# Side-chain substitutions in a nanobody directed at LuxU

A helical glycine, with no side chain to cover its backbone, lay within the site on the target, the phosphorelay protein LuxU. The binder was a 126-residue nanobody, numbered here sequentially rather than by an antibody scheme.

Target sequence: MKFMNRDKLEQLTREIGQDNIPTLLGIFTGELVTYQTQLSKGDLAEKMTYMKEICHALKSSAASFGAESLCEFAIDIDAQVKGGKLQEDQSKVDRMLENLSETHTCYLEFLESIK

Starting nanobody: EVQLVESGGGVVQPGGSLRLSCAASGFTIGSHNMYWYRQAAGIERELIASILKYDTLLYVDSVKGRFTISRDNSENTMYLQMNSLRAEDTGLYYCAKLLTDDLAEILAEGKIPFVWGQGTLVTVSS

Here is the predicted structure of the unmutated complex.
Amino acid sequence: MKFMNRDKLEQLTREIGQDNIPTLLGIFTGELVTYQTQLSKGDLAEKMTYMKEICHALKSSAASFGAESLCEFAIDIDAQVKGGKLQEDQSKVDRMLENLSETHTCYLEFLESIK
Amino acid sequence: EVQLVESGGGVVQPGGSLRLSCAASGFTIGSHNMYWYRQAAGIERELIASILKYDTLLYVDSVKGRFTISRDNSENTMYLQMNSLRAEDTGLYYCAKLLTDDLAEILAEGKIPFVWGQGTLVTVSS
Repeated sequence: MKFMNRDKLEQLTREIGQDNIPTLLGIFTGELVTYQTQLSKGDLAEKMTYMKEICHALKSSAASFGAESLCEFAIDIDAQVKGGKLQEDQSKVDRMLENLSETHTCYLEFLESIK
Repeated sequence: EVQLVESGGGVVQPGGSLRLSCAASGFTIGSHNMYWYRQAAGIERELIASILKYDTLLYVDSVKGRFTISRDNSENTMYLQMNSLRAEDTGLYYCAKLLTDDLAEILAEGKIPFVWGQGTLVTVSS
């Protein structure tokens, strides 16, 4: 799975217009920083609660932007929540933080490269 | 009520400098992505600089190295420092804030809803 699928991002650009893409990427990258910052706070129970919330939100936004690795992680977590199988697990929080960071880096570099 | 008021525009010779201000009210400027746009006569507004809510600074190539965006959260004001001004920098300069940053809503509507200031005119002429 890719952190950034360029073909999907090109499709989004055609749908929304090239002039709008920098603003959309600014929103998306800002969300990724917000998620990283807030997910780093609190005890494990608080982090798990927040991770459930952002994974539910990320299923659609990560898919729209072509953030496939992040989208797959979010889908998996959301499915575990719905199945009642998600246990408190610091390693899952750590993997989410890493995926958020890697995804953010890819999209910010792309945003900085476009005019 | 959210309001943005630009100021600092004027007439300047090529190579000169100006500093634009965007005074914000009704929200905390440091908690939001903020934008500078400009509009030359007969052309659509173009994005030229952004300061994201976590202080990432973005510039289009035509202003990079010449313009600097910043903000002062204690004054709730954003700035655009413009150096080495050229005739093609002439236009109305607007600051802007997103009305909403809900990506699902924006993507469904297919347009980005901005709150705009009234603009401040910059004229670069010899």

All structures and outcomes came from computational prediction, and none was measured in an experiment. Each mutant was made from the current lead, the best nanobody up to that point, and compared with it.

## 1. Leu57→Ile

Leu57→Ile was evaluated first, and the mutant was predicted to bind more loosely than the starting design. Leu57, in CDR2, had no stable contact with the target, and the mutant could not be placed reliably, so contacts did not explain the loss.

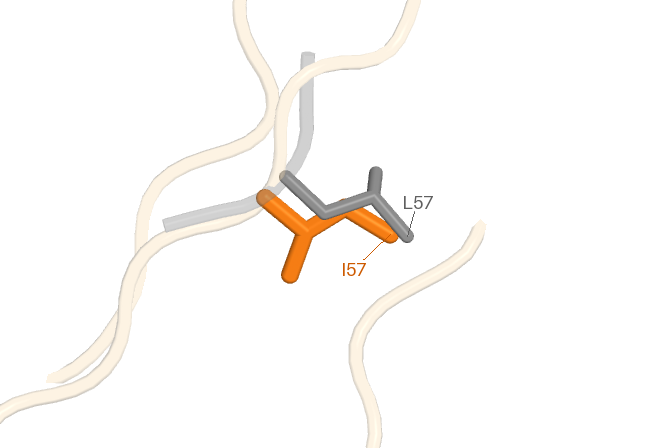
Leu57→Ile, with the old side chain in gray and the new in orange; target residues, blue in other close-ups, are too distant to appear. These views use one predicted model apiece and draw its polar contacts as dashes; some don't hold up in repeat predictions, and the text doesn't count them.

## 2. Leu52→Gln

The Leu52→Gln mutant showed essentially unchanged predicted binding and was not kept. This CDR2 side chain moved from target Gly26 to Gly30. Binder Leu58 gained target Gly30 and Val33, while binder Tyr54 stopped packing against target Thr34, changes that may have offset one another.

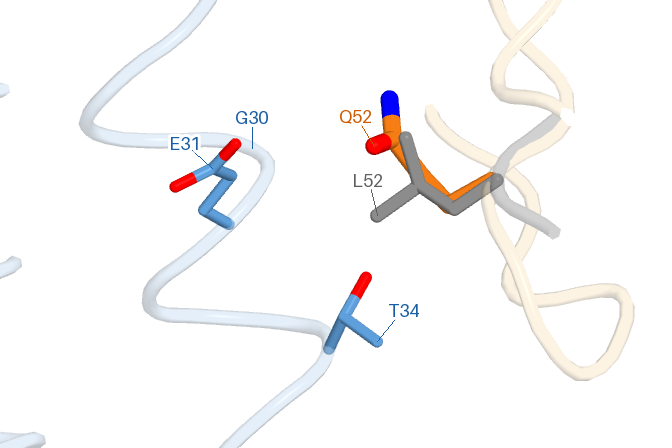
Leu52→Gln near target Gly30, Glu31 and Thr34, with the old binder overlaid on the new pose.

## 3. Leu58→Phe + Leu103→Phe + Ile112→Tyr

When the binder carried Leu58→Phe + Leu103→Phe + Ile112→Tyr, its predicted affinity fell sharply. Leu58 had rested on target Leu111 and Glu112. In CDR3, Leu103 had sat among target Ile27, Phe28, Glu31 and Phe65, and Ile112 against target Asn20, Thr23 and Leu24. The rings may have been too bulky, but no dependable pose emerged and no single substitution could be blamed.

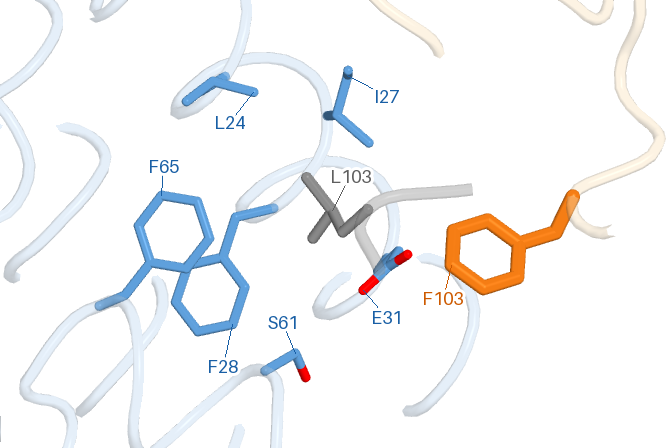
Leu103→Phe, overlaid on the earlier pose, among target Ile27, Phe28, Glu31 and Phe65.

## 4. Leu52→Met + Leu58→Phe + Leu98→Val

Next to the current lead, the Leu52→Met + Leu58→Phe + Leu98→Val mutant was predicted to bind worse. Met52 still met target Gly26, and Val98 in CDR3 still met target Ile27. Phe58 kept target Leu111 but lost Glu112, while framework Leu47 gained target Pro22. These modest shifts left the cause unclear.

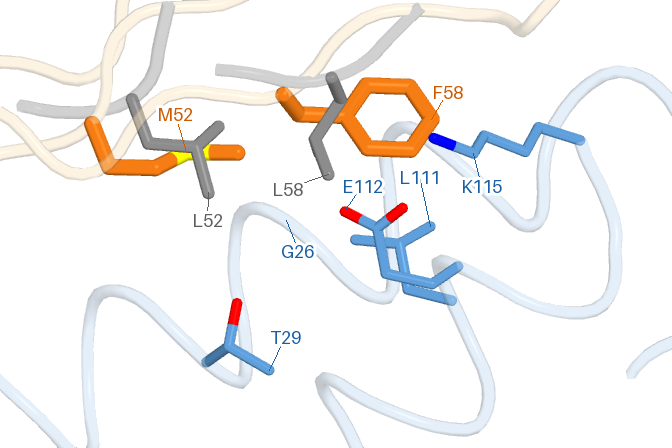
Leu58→Phe and Leu52→Met with target Gly26, Leu111 and Glu112.

## 5. Gly110→Leu

Of the current lead and the Gly110→Leu mutant, the better predicted binder was the mutant, which was carried forward. The CDR3 glycine had only grazed target Ile16, whereas leucine packed against both Glu15 and Ile16. The added nonpolar surface probably outweighed the lost contact between binder Ile112 and target Leu24.

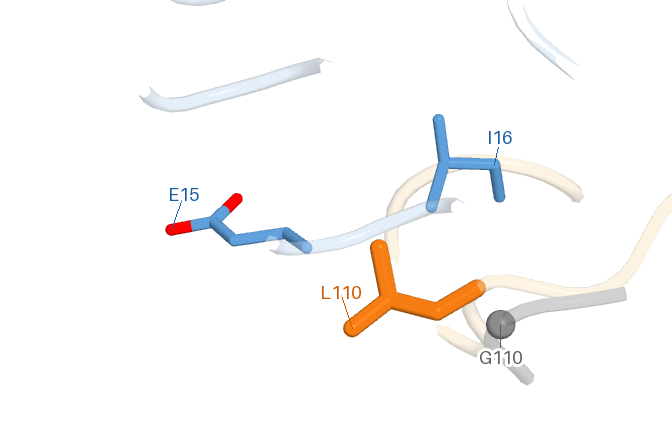
Gly110→Leu beside target Glu15 and Ile16.

## 6. Leu52→Phe + Leu58→Tyr + Ile112→Leu

Introduced into the current lead, Leu52→Phe + Leu58→Tyr + Ile112→Leu produced a large gain in predicted binding, and all three were kept. Phe52 covered target Thr23 as well as Gly26, plausibly because a flat ring can lie close to the backbone at a glycine. Tyr58 retained target Leu111 and exchanged Glu112 and Lys115 for the nonpolar Pro22 and Ile114. Leu112 recovered target Leu24.

Elsewhere, binder Tyr54 gained target Gly30, while binder Leu98 and Phe114 lost target Ile27 and Thr23, respectively. This mutant alone could not apportion the credit.

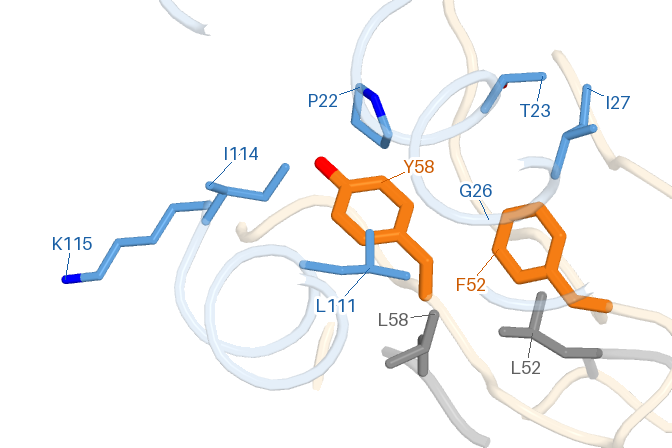
Leu58→Tyr and Leu52→Phe with target Pro22, Thr23, Gly26, Leu111 and Ile114.

## 7. Asp101→Phe + Leu107→Thr + Leu110→Asp

Asp101→Phe + Leu107→Thr + Leu110→Asp was evaluated, and the result was a far looser predicted binder than the current lead. In CDR3, Asp101 had only brushed target Ile27 and Glu31, Leu107 had contacted target Ser64, and Leu110 had covered target Glu15 and Ile16. Aspartate at 110 might have been repelled by that glutamate, but with three substitutions and no reliable pose this remained conjecture.

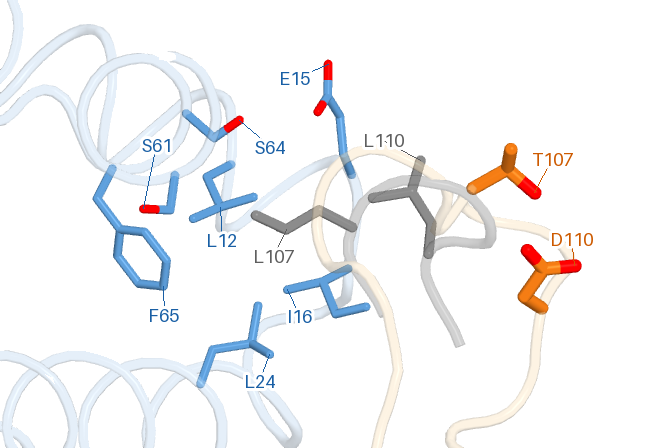
Leu107→Thr and Leu110→Asp, overlaid on the earlier pose, near target Glu15, Ile16 and Ser64.

## 8. Leu112→Trp

The Leu112→Trp mutant showed reduced predicted binding. Tryptophan preserved the contacts with target Asn20, Thr23 and Leu24, but binder Leu110 came away from target Glu15 and Ile16. The large ring apparently fitted at its neighbor's expense.

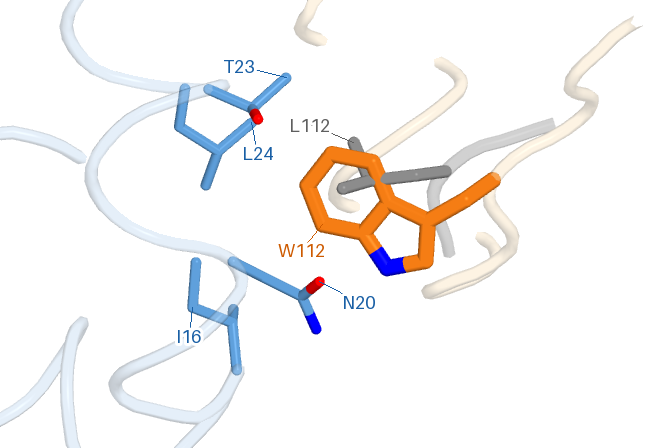
Leu112→Trp with target Ile16, Asn20, Thr23 and Leu24.

## 9. Phe52→Leu

With the reversion Phe52→Leu, the binder's computed affinity fell. Leucine lost target Thr23 and only skimmed Gly26 and Gly30. Binder Tyr54 and Tyr58 lost target Gly30 and Ile114, respectively, and framework Glu44 approached the like-charged target Asp19. New contacts, including a hydrogen bond from binder Tyr37 to target Thr23, did not compensate. The ring therefore seemed to contribute in its own right, perhaps by seating CDR2.

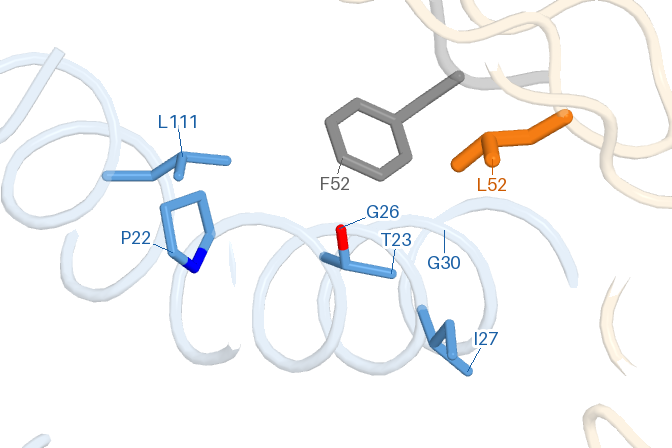
Phe52→Leu near target Thr23, Gly26 and Gly30.

## 10. Phe52→Val + Ile106→Pro + Lys111→Arg

Compared with the current lead, the Phe52→Val + Ile106→Pro + Lys111→Arg mutant was predicted to bind far worse. In CDR3, Ile106 had lightly touched target Leu24 and Ile27, and Lys111 had grazed target Ile16. The mutant's placement was uncertain. Removing the ring over target Gly26 and constraining the loop with proline were both plausible causes.

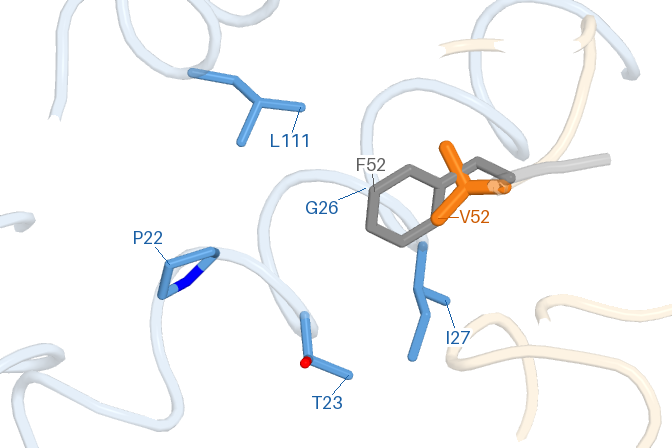
Phe52→Val, overlaid on the earlier pose, near target Thr23, Gly26 and Ile27.

## 11. Leu103→Val + Leu107→Val + Lys111→Leu

Between the current lead and the Leu103→Val + Leu107→Val + Lys111→Leu mutant, the better predicted binder was the lead, by a wide margin. Val103 kept target Ile27 and Phe65 but traded Phe28 and Glu31 for Leu24 and Ser61. Val107 added target Leu12 to Ser64, and binder position 111 remained peripheral. Despite some gains elsewhere, CDR2 lost packing against target Thr23, Val33 and Ile114. Shorter CDR3 side chains may have shifted the whole nanobody, although none was tested alone.

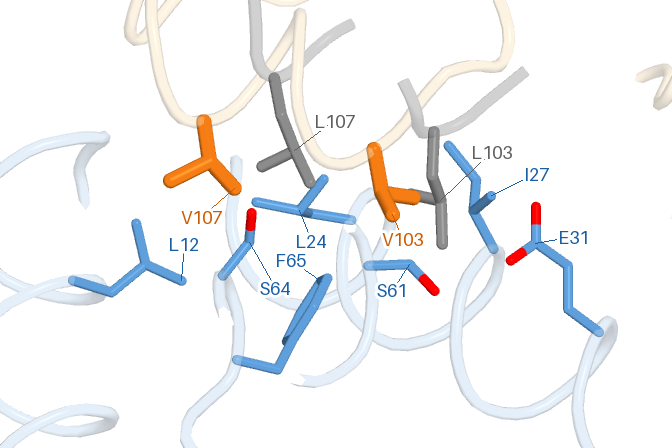
Leu103→Val and Leu107→Val with target Leu12, Ile27, Ser64 and Phe65.

## 12. Phe52→Arg

Placed in the current lead, Phe52→Arg produced a loss in predicted binding. Arginine reached target Gly26 but not Thr23, and binder Tyr54 lost target Gly30, Val33 and its hydrogen bond to Thr34. The framework gained contacts with target Pro22, Thr23 and Lys115, but a flexible, charged chain appeared to be a poor replacement for the ring.

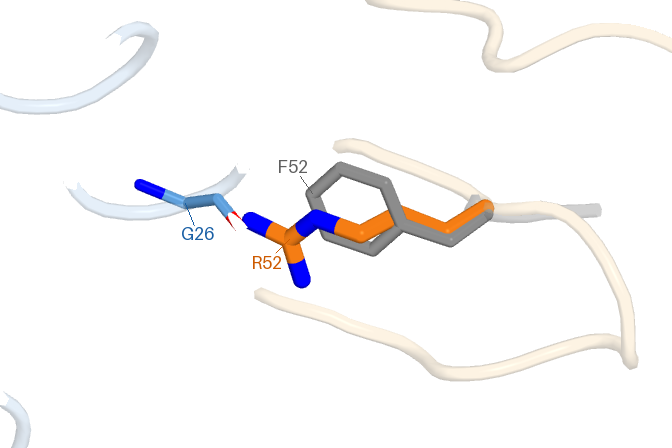
Phe52→Arg at target Gly26, with the old binder overlaid on the new pose.

## 13. Leu112→Tyr

Evaluation of Leu112→Tyr gave a looser predicted binder than the current lead. Tyrosine held target Asn20 and Leu24 but lost Thr23, and binder Leu110 lost target Glu15. As with tryptophan, an aromatic residue here seemed to disturb the adjoining part of CDR3.

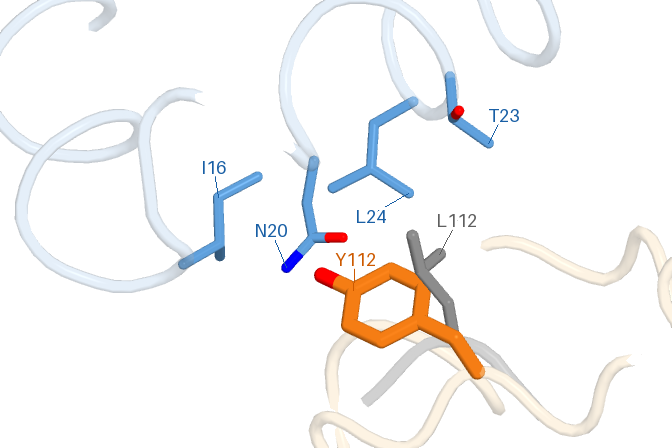
Leu112→Tyr with target Ile16, Asn20, Thr23 and Leu24.

## 14. Tyr35→Thr + Pro113→Glu

The Tyr35→Thr + Pro113→Glu mutant showed improved predicted binding and became the current lead. Tyr35, in CDR1, had leaned on target Thr23, but threonine made no persistent contact, nor did either residue at CDR3 position 113. Instead, binder Leu98 gained target Thr23 and Ile27, and binder Leu47 gained target Pro22. The benefit was probably indirect, arising from the space vacated by tyrosine, a loop freed of proline, or both.

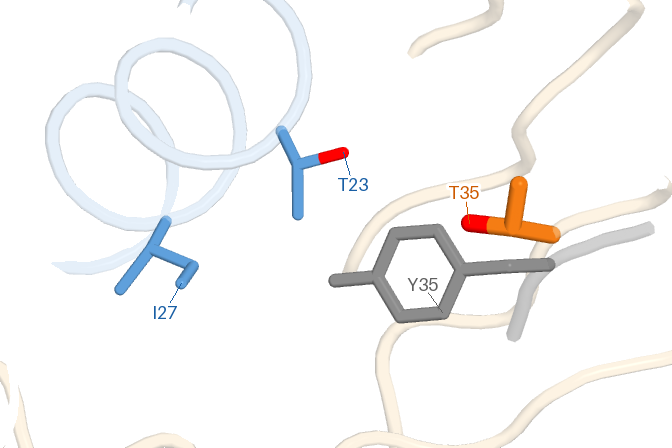
Tyr35→Thr near target Thr23 and Ile27.

## 15. Phe52→Met + Tyr54→Val + Leu103→Tyr

When the binder carried Phe52→Met + Tyr54→Val + Leu103→Tyr, its modelled affinity dropped steeply. Met52 lost target Thr23, and Val54 kept its packing but lost the hydrogen bond to target Thr34. Tyr103 added target Ser61 and hydrogen bonds to the backbone of Ile27 and Phe28. Binder Glu44 and Asp61 also approached target Asp19 and Glu112, respectively. Poorer CDR2 packing and charge repulsion may together have outweighed the new bonds.

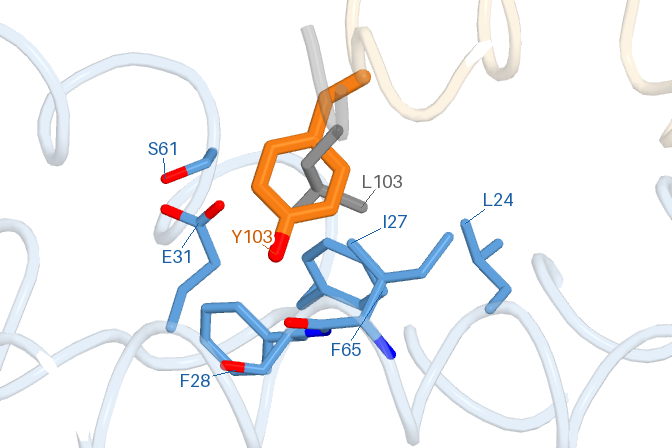
Leu103→Tyr among target Ile27, Phe28, Glu31, Ser61 and Phe65.

## 16. Tyr54→Met

Next to the current lead, the Tyr54→Met mutant was predicted to bind about equally well, and it was not adopted. Methionine kept target Val33 and Thr34, exchanged Gly30 for Thr37, and gave up the hydrogen bond to Thr34. That bond thus appeared dispensable, with gains and losses in packing roughly balanced across the interface.

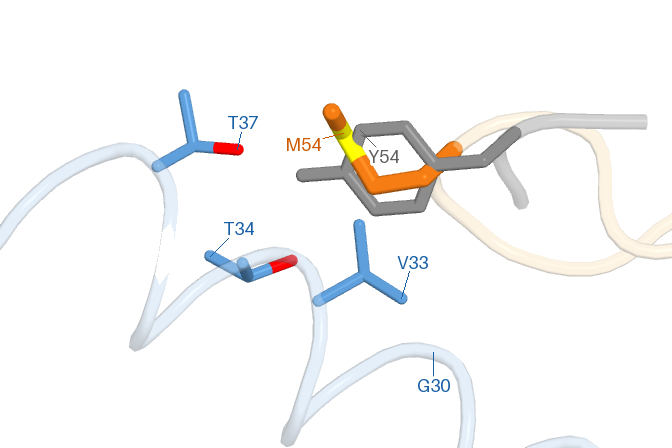
Tyr54→Met with target Gly30, Val33, Thr34 and Thr37.

## 17. Leu107→Ile

Of the current lead and the Leu107→Ile mutant, neither was clearly the better predicted binder, so leucine stayed. Leu107 had by then contacted target Ser61, Ser64 and Phe65, whereas isoleucine met only Ser64. Binder Leu112 gained target Leu24, which may have made up the difference.

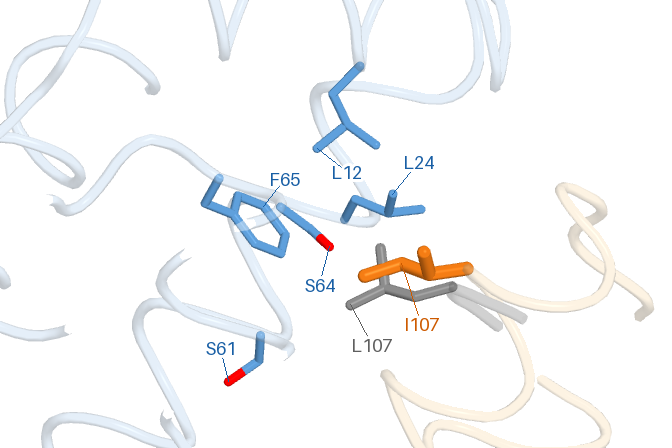
Leu107→Ile near target Ser61, Ser64 and Phe65.

## 18. Phe52→Leu

Introduced into a lead that now contained Thr35 and Glu113, Phe52→Leu produced a large loss in predicted binding. Leucine retained target Gly26 but not Thr23, which binder Phe114 picked up. Binder Leu47, Tyr54 and Tyr58 lost target Pro22, Gly30 and Ile114, respectively. The penalty exceeded that in mutant 9, suggesting that this lead depended more heavily on the ring.

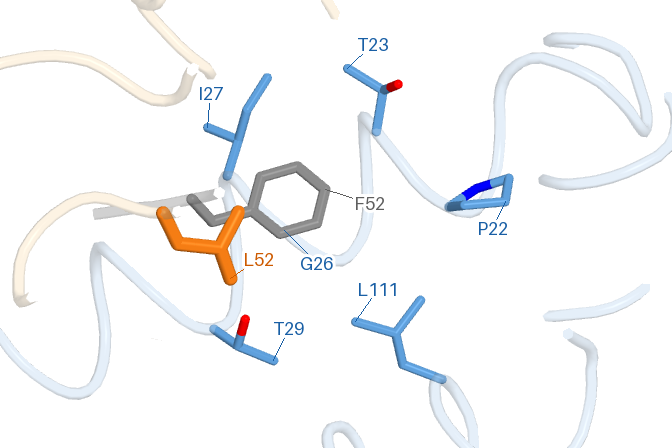
Phe52→Leu with target Pro22, Thr23, Gly26 and Ile27.

## The resulting design

The best design was mutant 14, which was predicted to bind far better than the starting nanobody and had a confidently modelled interface. It carried Tyr35→Thr + Leu52→Phe + Leu58→Tyr + Gly110→Leu + Ile112→Leu + Pro113→Glu.

Final sequence: EVQLVESGGGVVQPGGSLRLSCAASGFTIGSHNMTWYRQAAGIERELIASIFKYDTLYYVDSVKGRFTISRDNSENTMYLQMNSLRAEDTGLYYCAKLLTDDLAEILAELKLEFVWGQGTLVTVSS

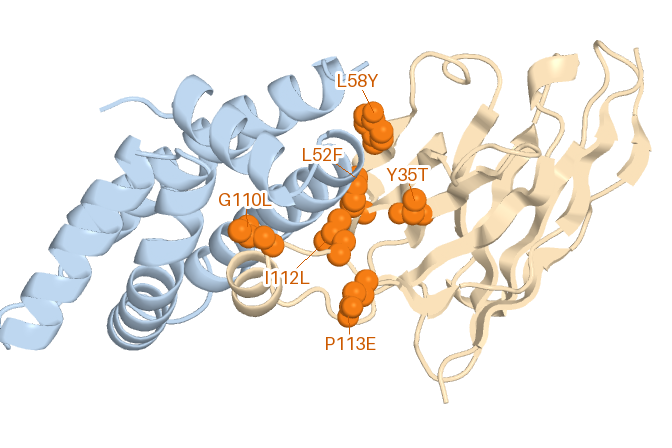
The final complex, with LuxU in pale blue, the nanobody in pale orange and the side chains that differ from the start as orange spheres.

## What the predictions favored against LuxU

The predictions favored largely nonpolar packing along the target helix bearing Thr23, Gly26 and Ile27. The clearest preference was for phenylalanine at binder position 52, over the exposed glycine. In the same loop, Tyr58 lay against target Pro22, Leu111 and Ile114, although its contribution was never isolated, and position 54 accepted tyrosine or methionine against target Val33 and Thr34.

In CDR3, aliphatic side chains were favored: leucine at 110 beside target Glu15 and Ile16, leucine at 112 against target Asn20 and Thr23, and leucine or isoleucine at 107. Binder Leu103 filled the patch around target Ile27, Phe28 and Phe65, and every mutant replacing it fared far worse, though each carried other substitutions. Binder Thr35 and Glu113 helped as a pair, possibly by letting Leu98 reach the helix.

The predictions argued against leucine or arginine in place of the ring at 52, and against aromatic residues at 112. More tentatively, they disfavored proline at 106 and acidic binder residues near target Glu15, Asp19 or Glu112.